# Designing a minibinder against an antibiotic biosynthesis monooxygenase

The target is an antibiotic biosynthesis monooxygenase from Alphaproteobacteria: MTHMGLFVRLDAKPGKEAALEKFLKDALPLAQAETGTPVWYAVKFGPSSFAIFDAFQNDGDRTAHLNGPIAAALMQNADELLATPPVIERWDVLAVK

The starting binder is an 85-residue helical protein: MTKKELFKLVIILFQILGKLIKKIKKPGTSKKIAKKLYKLAKKILKIIKKIDKKKLPPSARQYYETKLEINKENIEKIYEEKIKQ

Predicted structure:
Amino acid sequence: MTHMGLFVRLDAKPGKEAALEKFLKDALPLAQAETGTPVWYAVKFGPSSFAIFDAFQNDGDRTAHLNGPIAAALMQNADELLATPPVIERWDVLAVK
Amino acid sequence: MTKKELFKLVIILFQILGKLIKKIKKPGTSKKIAKKLYKLAKKILKIIKKIDKKKLPPSARQYYETKLEINKENIEKIYEEKIKQ
């Protein structure tokens, strides 16, 4: 059962929309390999507007994810792909089915 | 060292820290081993904390600060749960 998560908005630079979308889709196998990350969504709100929403059972699993390869790859490519610096938000589960 | 090279080093240090935290948390890890790994994790955290964030790419600074904050909190919680108890 998940108790907490991370949320980050990802806004693509003009001309980088397809590259950011591909990056997010290509991250799926890495997320699937993370047994400590039971919930992981890469979502699209519009042509240049994306986010990652994920949830964890505890602080340790959240920390391991944040220290993992998806976050590392995102930060290595942020200056090239993103119009604004990403802001990672922590949140707590209030309700889950 | 360039901004890109420093940032790659920072990423590697966080990855090592994540592996240490994972090992400390494993149910089979003894208190004695957990204490040794905790001391190593604290040393790595201290090294990361000394890095001047202004030398990182601007887009990476909030991410660096967030990771540092979360890892500090997690290490302190692990000490209370796995070592002090």

The site covers a helical stretch of the target from Asp59 to Asp79, a loop from Pro85 to Ile88, and Arg90 on a strand. It mixes nonpolar side chains, such as Leu66, Leu74, Met75 and Ile88, with polar and charged ones, such as Arg62, Thr63 and Asn67.

All structures and effects on binding here are a model's educated guesses, and none has been measured. Every swap is made in the binder, and each design is compared with the current lead, the best design so far. The starting sequence, which the model cannot dock with confidence, is the first lead.

## Lysine 67 to proline, glutamate 73 to methionine

With these two swaps in helix 3, computed binding goes down. Neither this design nor its parent has a reliable placement, so there are no contacts to compare. Proline lacks a backbone NH and tends to disrupt helices, which may contribute. The starting sequence remains the lead.

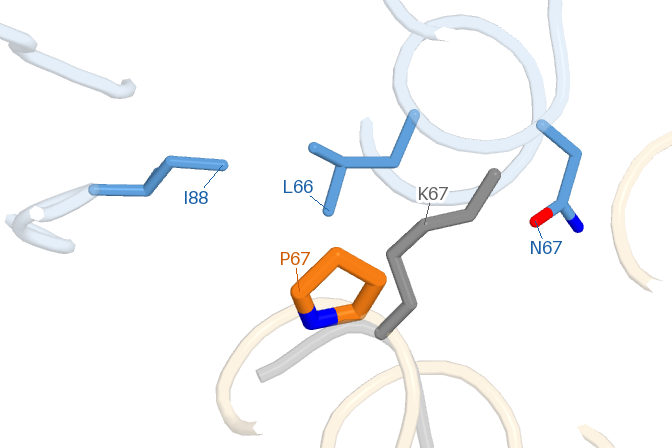
Lysine 67 to proline near target Leu66, Asn67 and Ile88, with the old side chain gray, the new one orange and target residues blue. In every panel, a dashed line is a polar contact in that particular model; the text counts only contacts that most of the models share.

## Glutamine 62 to lysine, tyrosine 63 to phenylalanine

This pair, also in helix 3, is predicted to strengthen binding greatly. The binder now settles into a definite position. Its Phe63 lies against target Leu74, Met75, Ala78, Pro86 and Ile88, while its Lys62 rests on Pro86 and Ile88.

Removing tyrosine's hydroxyl plausibly suits such a greasy patch, though the two swaps are not tested separately. Both carry forward in the new lead.

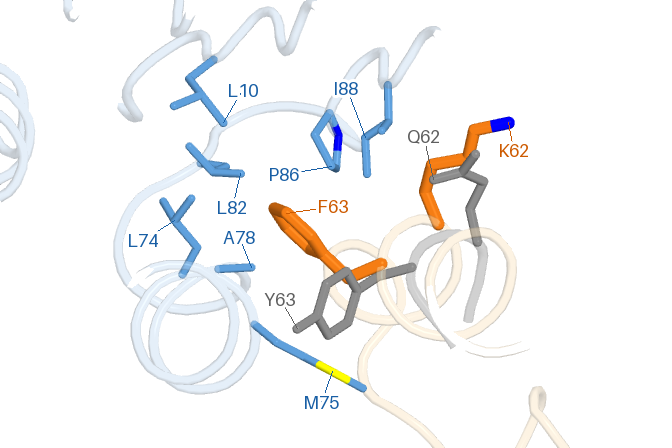
Tyrosine 63 to phenylalanine and glutamine 62 to lysine, with target Leu74, Met75, Ala78, Pro86 and Ile88.

## Lysine 67 to leucine

Leucine at this helix 3 position makes the modelled interaction much weaker. The lysine donates a hydrogen bond to the backbone of target Leu66 and lies along Ala71 and Met75, whereas leucine touches only Leu66.

Other contacts rearrange, and binder Glu69 loses its salt bridge to target Arg90. Leucine apparently fails to make up for what lysine supplies, so the swap is dropped.

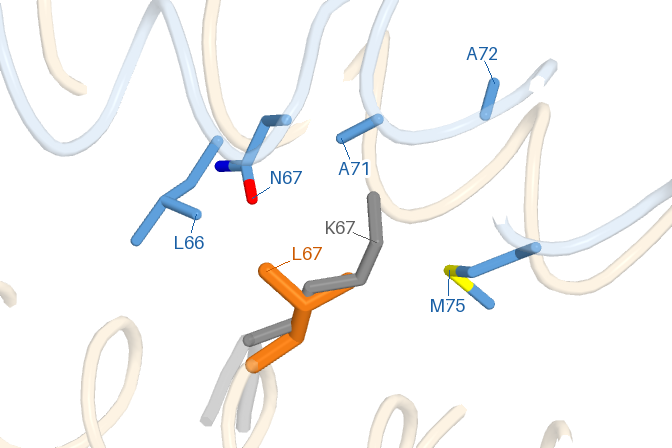
Lysine 67 to leucine, with target Leu66, Ala71 and Met75.

## Glutamine 15 to tyrosine, serine 59 to tryptophan, threonine 66 to leucine, lysine 77 to tyrosine

The design with all four swaps is predicted to bind far worse, and its placement becomes uncertain. In the lead, binder Gln15 in helix 1 touches target Ala72. Along helix 3, Ser59 meets target Ala78, Thr66 meets Ile88, and Lys77 grazes Asp59.

Added bulk could crowd these contacts, but no single swap can be blamed. None is kept.

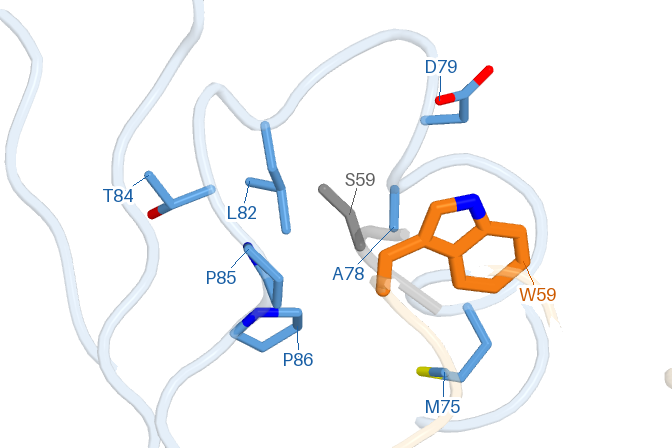
Serine 59 to tryptophan, with target Ala78, Asp79 and Leu82.

## Lysine 25 to arginine, phenylalanine 63 to arginine, glutamate 69 to glutamine, glutamate 73 to arginine

Computed binding falls sharply with this set, and no dependable docking remains. Binder Lys25 in helix 1 previously touched target Gly60, but the likelier trouble lies in helix 3. Arginine at 63 would bring a charge into the nonpolar patch, and replacing binder Glu69 and Glu73 removes their salt bridges to target Arg90. The lead stands.

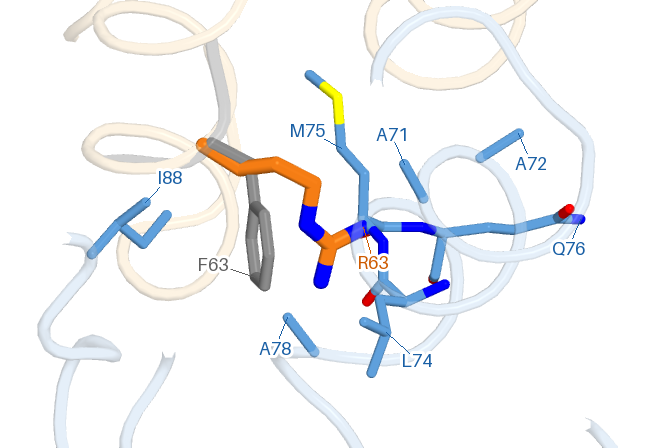
Phenylalanine 63 to arginine, with the variant laid onto the earlier design's pose beside target Leu74, Met75 and Ile88.

## Serine 59 to threonine, glutamate 73 to tryptophan

These helix 3 swaps are predicted to weaken binding. Binder Thr59 keeps serine's contact with target Ala78, reaches Leu82 and Thr84, and hydrogen-bonds to the backbone of Ala78 and Asp79.

Binder Trp73, however, trades the salt bridge with target Arg90 for contact with Asp59, and binder Asn74 loses its hydrogen bond to that aspartate. The polar losses may outweigh the gains, and both swaps are discarded.

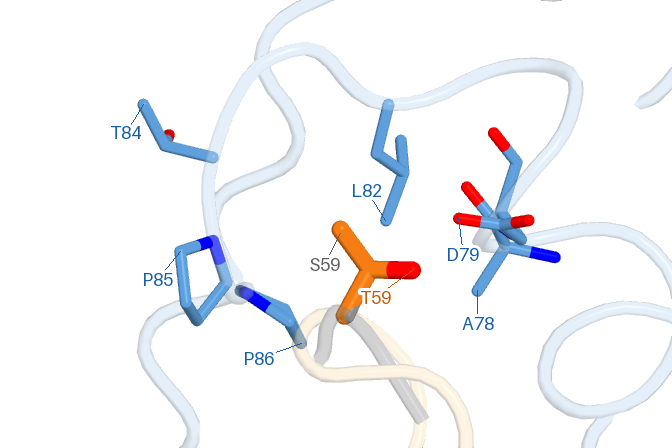
Serine 59 to threonine, with target Ala78, Asp79, Leu82 and Thr84.

## Isoleucine 11 to phenylalanine, serine 59 to aspartate, tyrosine 64 to phenylalanine, glutamate 73 to isoleucine

The modelled interaction gets weaker, and the binder docks differently. Its residue 11, in helix 1, moves from target Ala72, Met75 and Gln76 to Ala78, Asp79, Leu82, Thr84 and Pro85.

In helix 3, residue 59 leaves target Ala78 for Ile88 and pairs with Arg90, previously the partner of binder Glu73. Binder Phe64 and Ile73 make no lasting contact. With the whole interface shifted, individual effects cannot be separated, and the lead is unchanged.

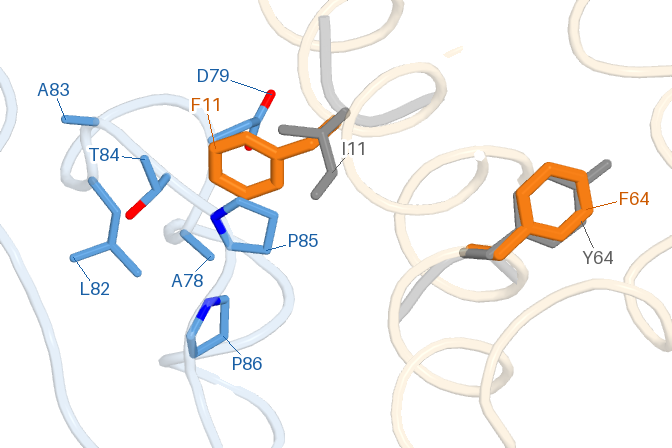
Isoleucine 11 to phenylalanine and tyrosine 64 to phenylalanine, with the old binder laid onto the new pose near target Ala78, Asp79, Leu82 and Pro85.

## Phenylalanine 63 to methionine, asparagine 74 to threonine

With these helix 3 swaps, computed binding goes up substantially. Binder Met63 retains target Leu74, Met75, Pro86 and Ile88, giving up Ala78. Binder Thr74, like the asparagine, hydrogen-bonds to target Asp59 and Thr63.

Such similar contacts do not explain the gain. Flexible methionine may fit the patch more comfortably than a rigid ring, but threonine could matter too. This design becomes the lead.

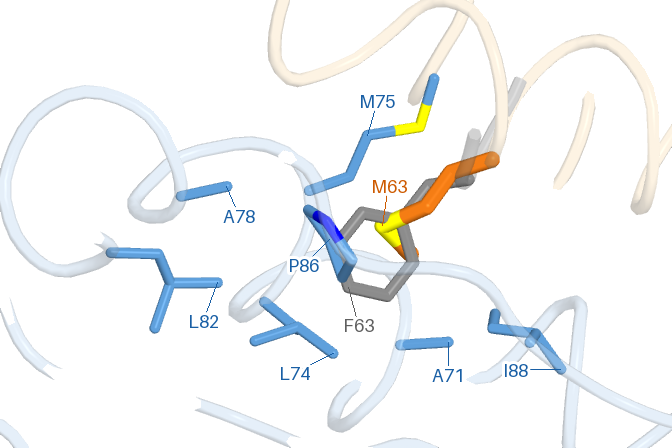
Phenylalanine 63 to methionine, with target Leu74, Met75, Pro86 and Ile88.

## Asparagine 71 to histidine

Histidine here in helix 3 is predicted to weaken binding severely. Binder Asn71 hydrogen-bonds to target Asn67, and without it the model can no longer place the binder reliably. Histidine can also form hydrogen bonds, but its larger ring probably cannot match the amide's geometry. Asparagine stays.

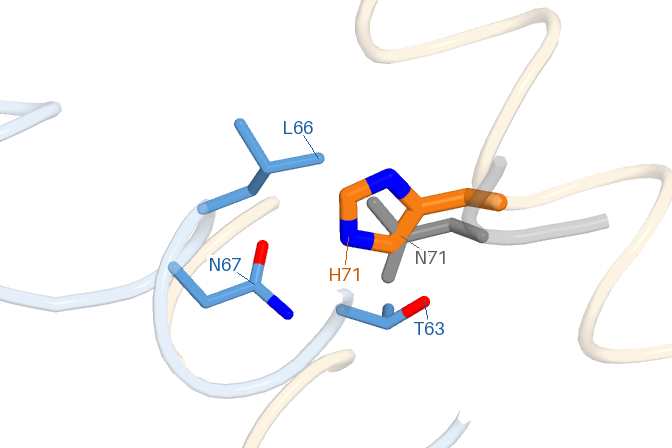
Asparagine 71 to histidine, with target Thr63, Leu66 and Asn67.

## Lysine 67 to isoleucine

The design with isoleucine at this helix 3 position is predicted to bind better. It gives up lysine's hydrogen bond to the backbone of target Leu66, but stays against Leu66 and Met75 and adds Ile88. Binder Phe14 gains a backbone hydrogen bond to target Asn67, while binder Thr74 loses its bond to Asp59.

Leucine, tried in an earlier lead, reached only Leu66, so shape seems to matter as well as hydrophobicity. Ile67 joins the lead.

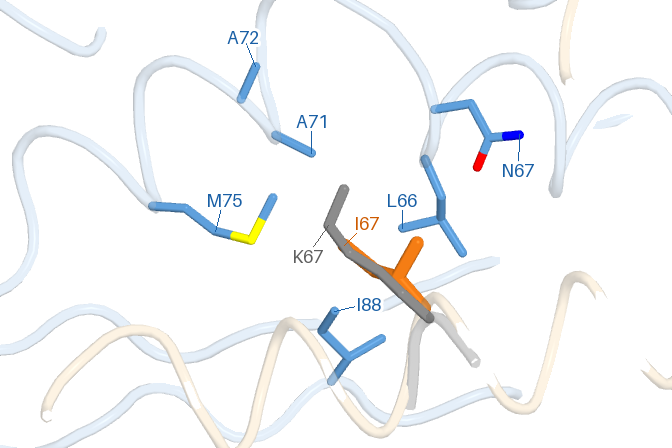
Lysine 67 to isoleucine, with target Leu66, Met75 and Ile88.

## Lysine 22 to phenylalanine, glutamate 73 to valine

Together these swaps lower computed binding. In helix 1, binder residue 22 shifts from target Ala64 to Asp61, an unpromising partner for a nonpolar ring. In helix 3, Val73 cannot replace the salt bridge to target Arg90 and has no stable contact. Either could be responsible, and neither is retained.

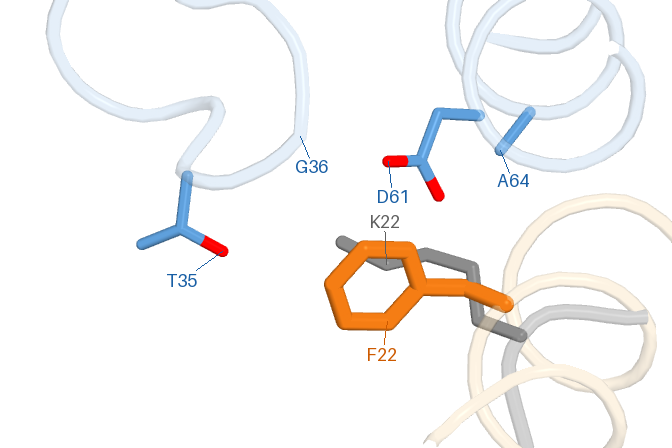
Lysine 22 to phenylalanine, with target Asp61 and Ala64.

## Alanine 60 to valine, asparagine 71 to glutamate

The modelled interaction gets much weaker with this helix 3 pair. Binder Val60 touches target Met75, as alanine does. Binder Glu71 still hydrogen-bonds to target Asn67 but no longer rests on Thr63, and binder Phe14 loses its hold on Asn67.

The longer, charged side chain may disturb the fit around Asn67, although valine's bulk could also contribute. The current lead stays.

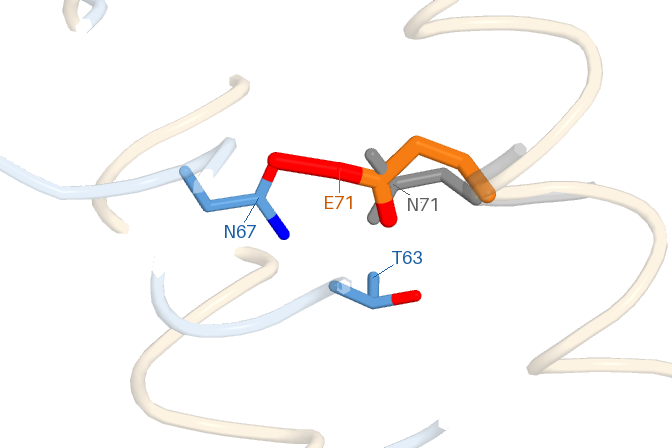
Asparagine 71 to glutamate, with target Thr63 and Asn67.

## Isoleucine 11 to methionine, isoleucine 21 to valine, isoleucine 67 to serine, glutamate 73 to leucine

This design is predicted to bind much worse, and it has no trustworthy placement. In the lead's helix 1, Ile11 touches target Ala72 and Gln76, and Ile21 touches Gly60 and Thr63.

In helix 3, serine is probably too small and polar to cover target Leu66, Met75 and Ile88, and leucine cannot form a salt bridge with Arg90. The loss cannot be divided among the swaps, and all are dropped.

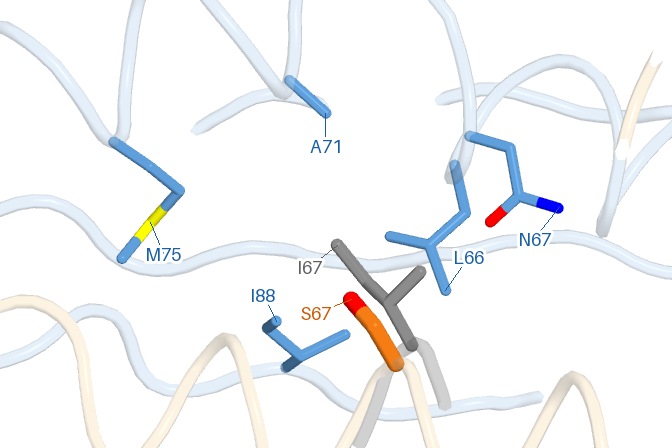
Isoleucine 67 to serine, with target Leu66, Met75 and Ile88.

## Phenylalanine 7 to leucine

This helix 1 swap leaves computed binding about the same. Leucine meets target Met75 and Gln76 just as phenylalanine does, suggesting that the aromatic ring is dispensable. A few contacts elsewhere come and go, and the lead keeps Phe7.

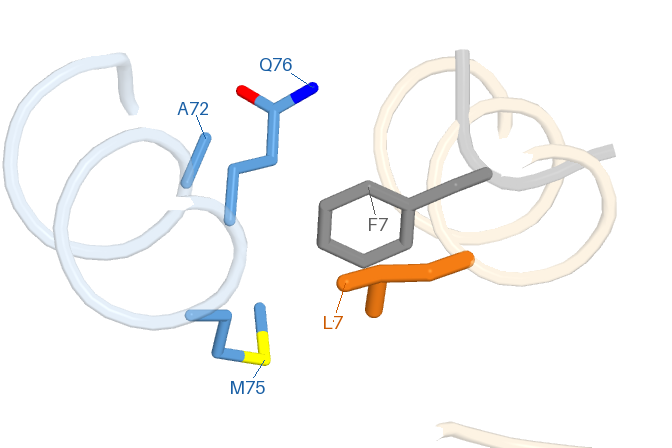
Phenylalanine 7 to leucine, with target Met75 and Gln76.

## Phenylalanine 7 to leucine, glycine 18 to threonine, proline 58 to lysine, isoleucine 70 to aspartate

The modelled interaction gets stronger with these four swaps. In helix 3, binder Ile70 lies against target Thr63, Leu66 and Arg90. Aspartate there forms salt bridges with Arg62 and Arg90 and a hydrogen bond to Thr63, while still touching Leu66.

In helix 1, where glycine offers little contact, Thr18 rests on target Ala64 and hydrogen-bonds to Asn67. Binder Leu7 keeps the same partners, and Lys58 only brushes target Pro85, much as proline brushed Asp79.

An acid between two arginines is an attractive explanation, but neither Asp70 nor Thr18 is tested alone. All four swaps enter the new lead.

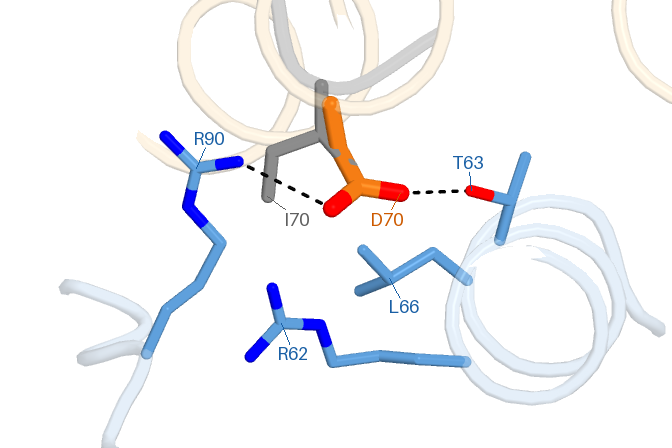
Isoleucine 70 to aspartate, with target Arg62, Thr63, Leu66 and Arg90.

## Methionine 63 to phenylalanine, isoleucine 67 to tyrosine

Computed binding drops steeply with these helix 3 swaps. Binder Phe63 exchanges target Ala71 for Ala78 and Leu82. Binder Tyr67 keeps Leu66 and Met75, adds Ala71 and hydrogen-bonds to its backbone.

Meanwhile, binder Ser59 comes away from target Asp79, and binder Thr18 from Ala64. Two rings on neighboring helical turns may push the surrounding contacts out of place. The lead keeps methionine and isoleucine.

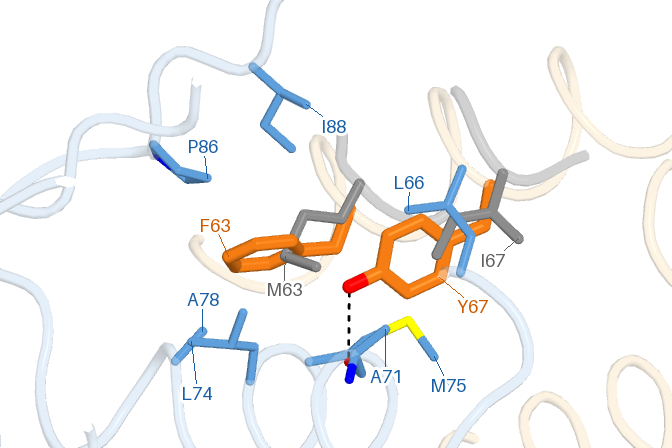
Methionine 63 to phenylalanine and isoleucine 67 to tyrosine, with target Leu66, Ala71, Met75 and Ile88.

## Asparagine 71 to isoleucine

With isoleucine at this helix 3 position, the design is predicted to bind far worse. The side chain cannot hydrogen-bond to target Asn67 and only skims it and Thr63. Binder Phe14 also loses Asn67, and binder Thr74 no longer lies against Thr63.

New contacts elsewhere, including a salt bridge from binder Lys25 to target Asp59, evidently do not compensate. Taken with histidine and glutamate, this suggests a need for a compact, neutral amide, and Asn71 stays.

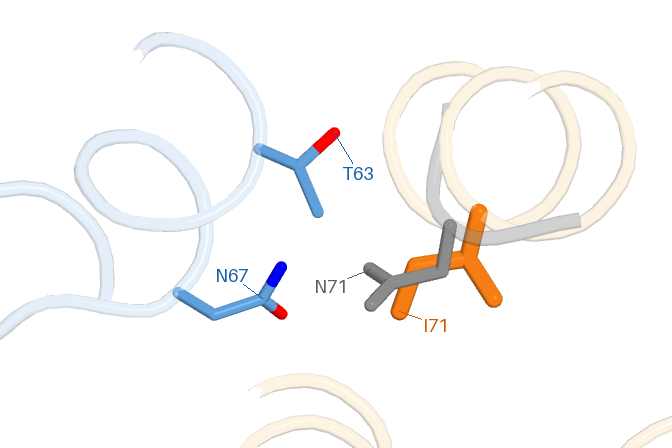
Asparagine 71 to isoleucine, with target Thr63 and Asn67.

## Leucine 45 to isoleucine, isoleucine 83 to leucine

Predicted binding is essentially unchanged by this pair. Binder positions 45, in helix 2, and 83, in helix 3, make no sustained contact with the target before or after. Conservative swaps away from the interface plausibly matter little, and these are not adopted.

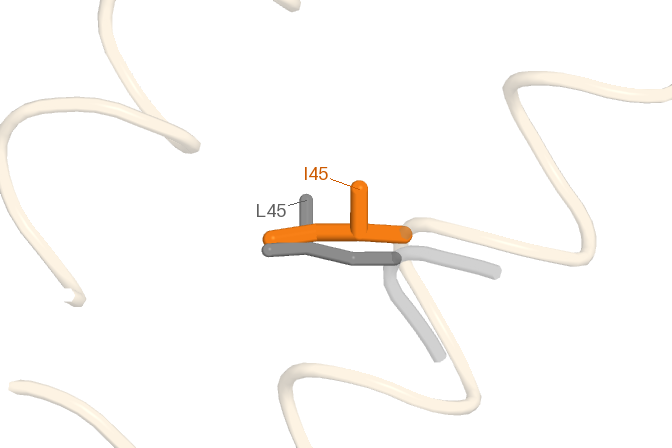
Leucine 45 to isoleucine, with no target residue close enough to be drawn.

## What the predictions favor against this target

The best design overall is the lead that introduced Asp70: MTKKELLKLVIILFQILTKLIKKIKKPGTSKKIAKKLYKLAKKILKIIKKIDKKKLPKSARKMYETILEDNKETIEKIYEEKIKQ

It differs from the start by Leu7, Thr18, Lys58, Lys62, Met63, Ile67, Asp70 and Thr74. It has a confidently modelled interface and is predicted to bind far better than the starting sequence.

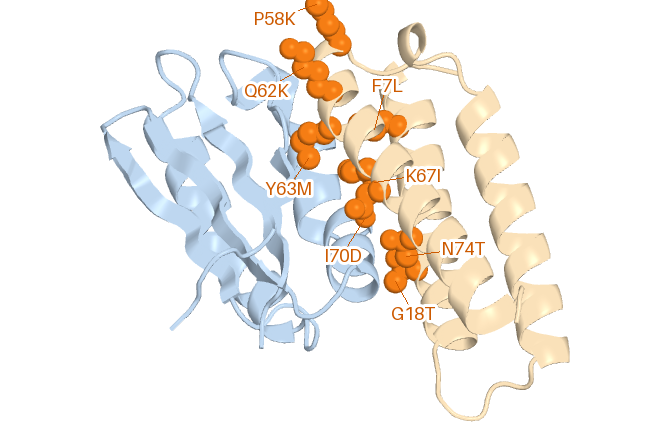
The final complex, with the target pale blue, the binder pale orange and side chains that differ from the start as orange spheres.

Helix 3 carries most of the interface. At its nonpolar end, the predictions favor methionine at binder position 63, against target Ala71, Leu74, Met75, Pro86 and Ile88, and isoleucine at 67, against Leu66 and Met75. Small Ser59 and Ala60 sit nearby, with the serine hydrogen-bonding to target Asp79.

Farther along, the favored chemistry is polar. Binder Asp70 pairs with target Arg62 and Arg90, Glu73 with Arg90, and Lys77 with Asp59. Binder Asn71 hydrogen-bonds to target Asn67, and Thr74 to Thr63.

Helix 1 adds nonpolar side chains at 7 and 11, lying over target Ala72, Met75 and Gln76. The backbone of binder Phe14 and the side of the helix bearing Thr18 supply further hydrogen bonds to target Asn67.

The predictions argue most directly against replacing binder Asn71 or putting leucine at 67. They also disfavor a charge at 63, paired aromatic rings at 63 and 67, and loss of the acid at 73, although that evidence comes only from designs with several swaps.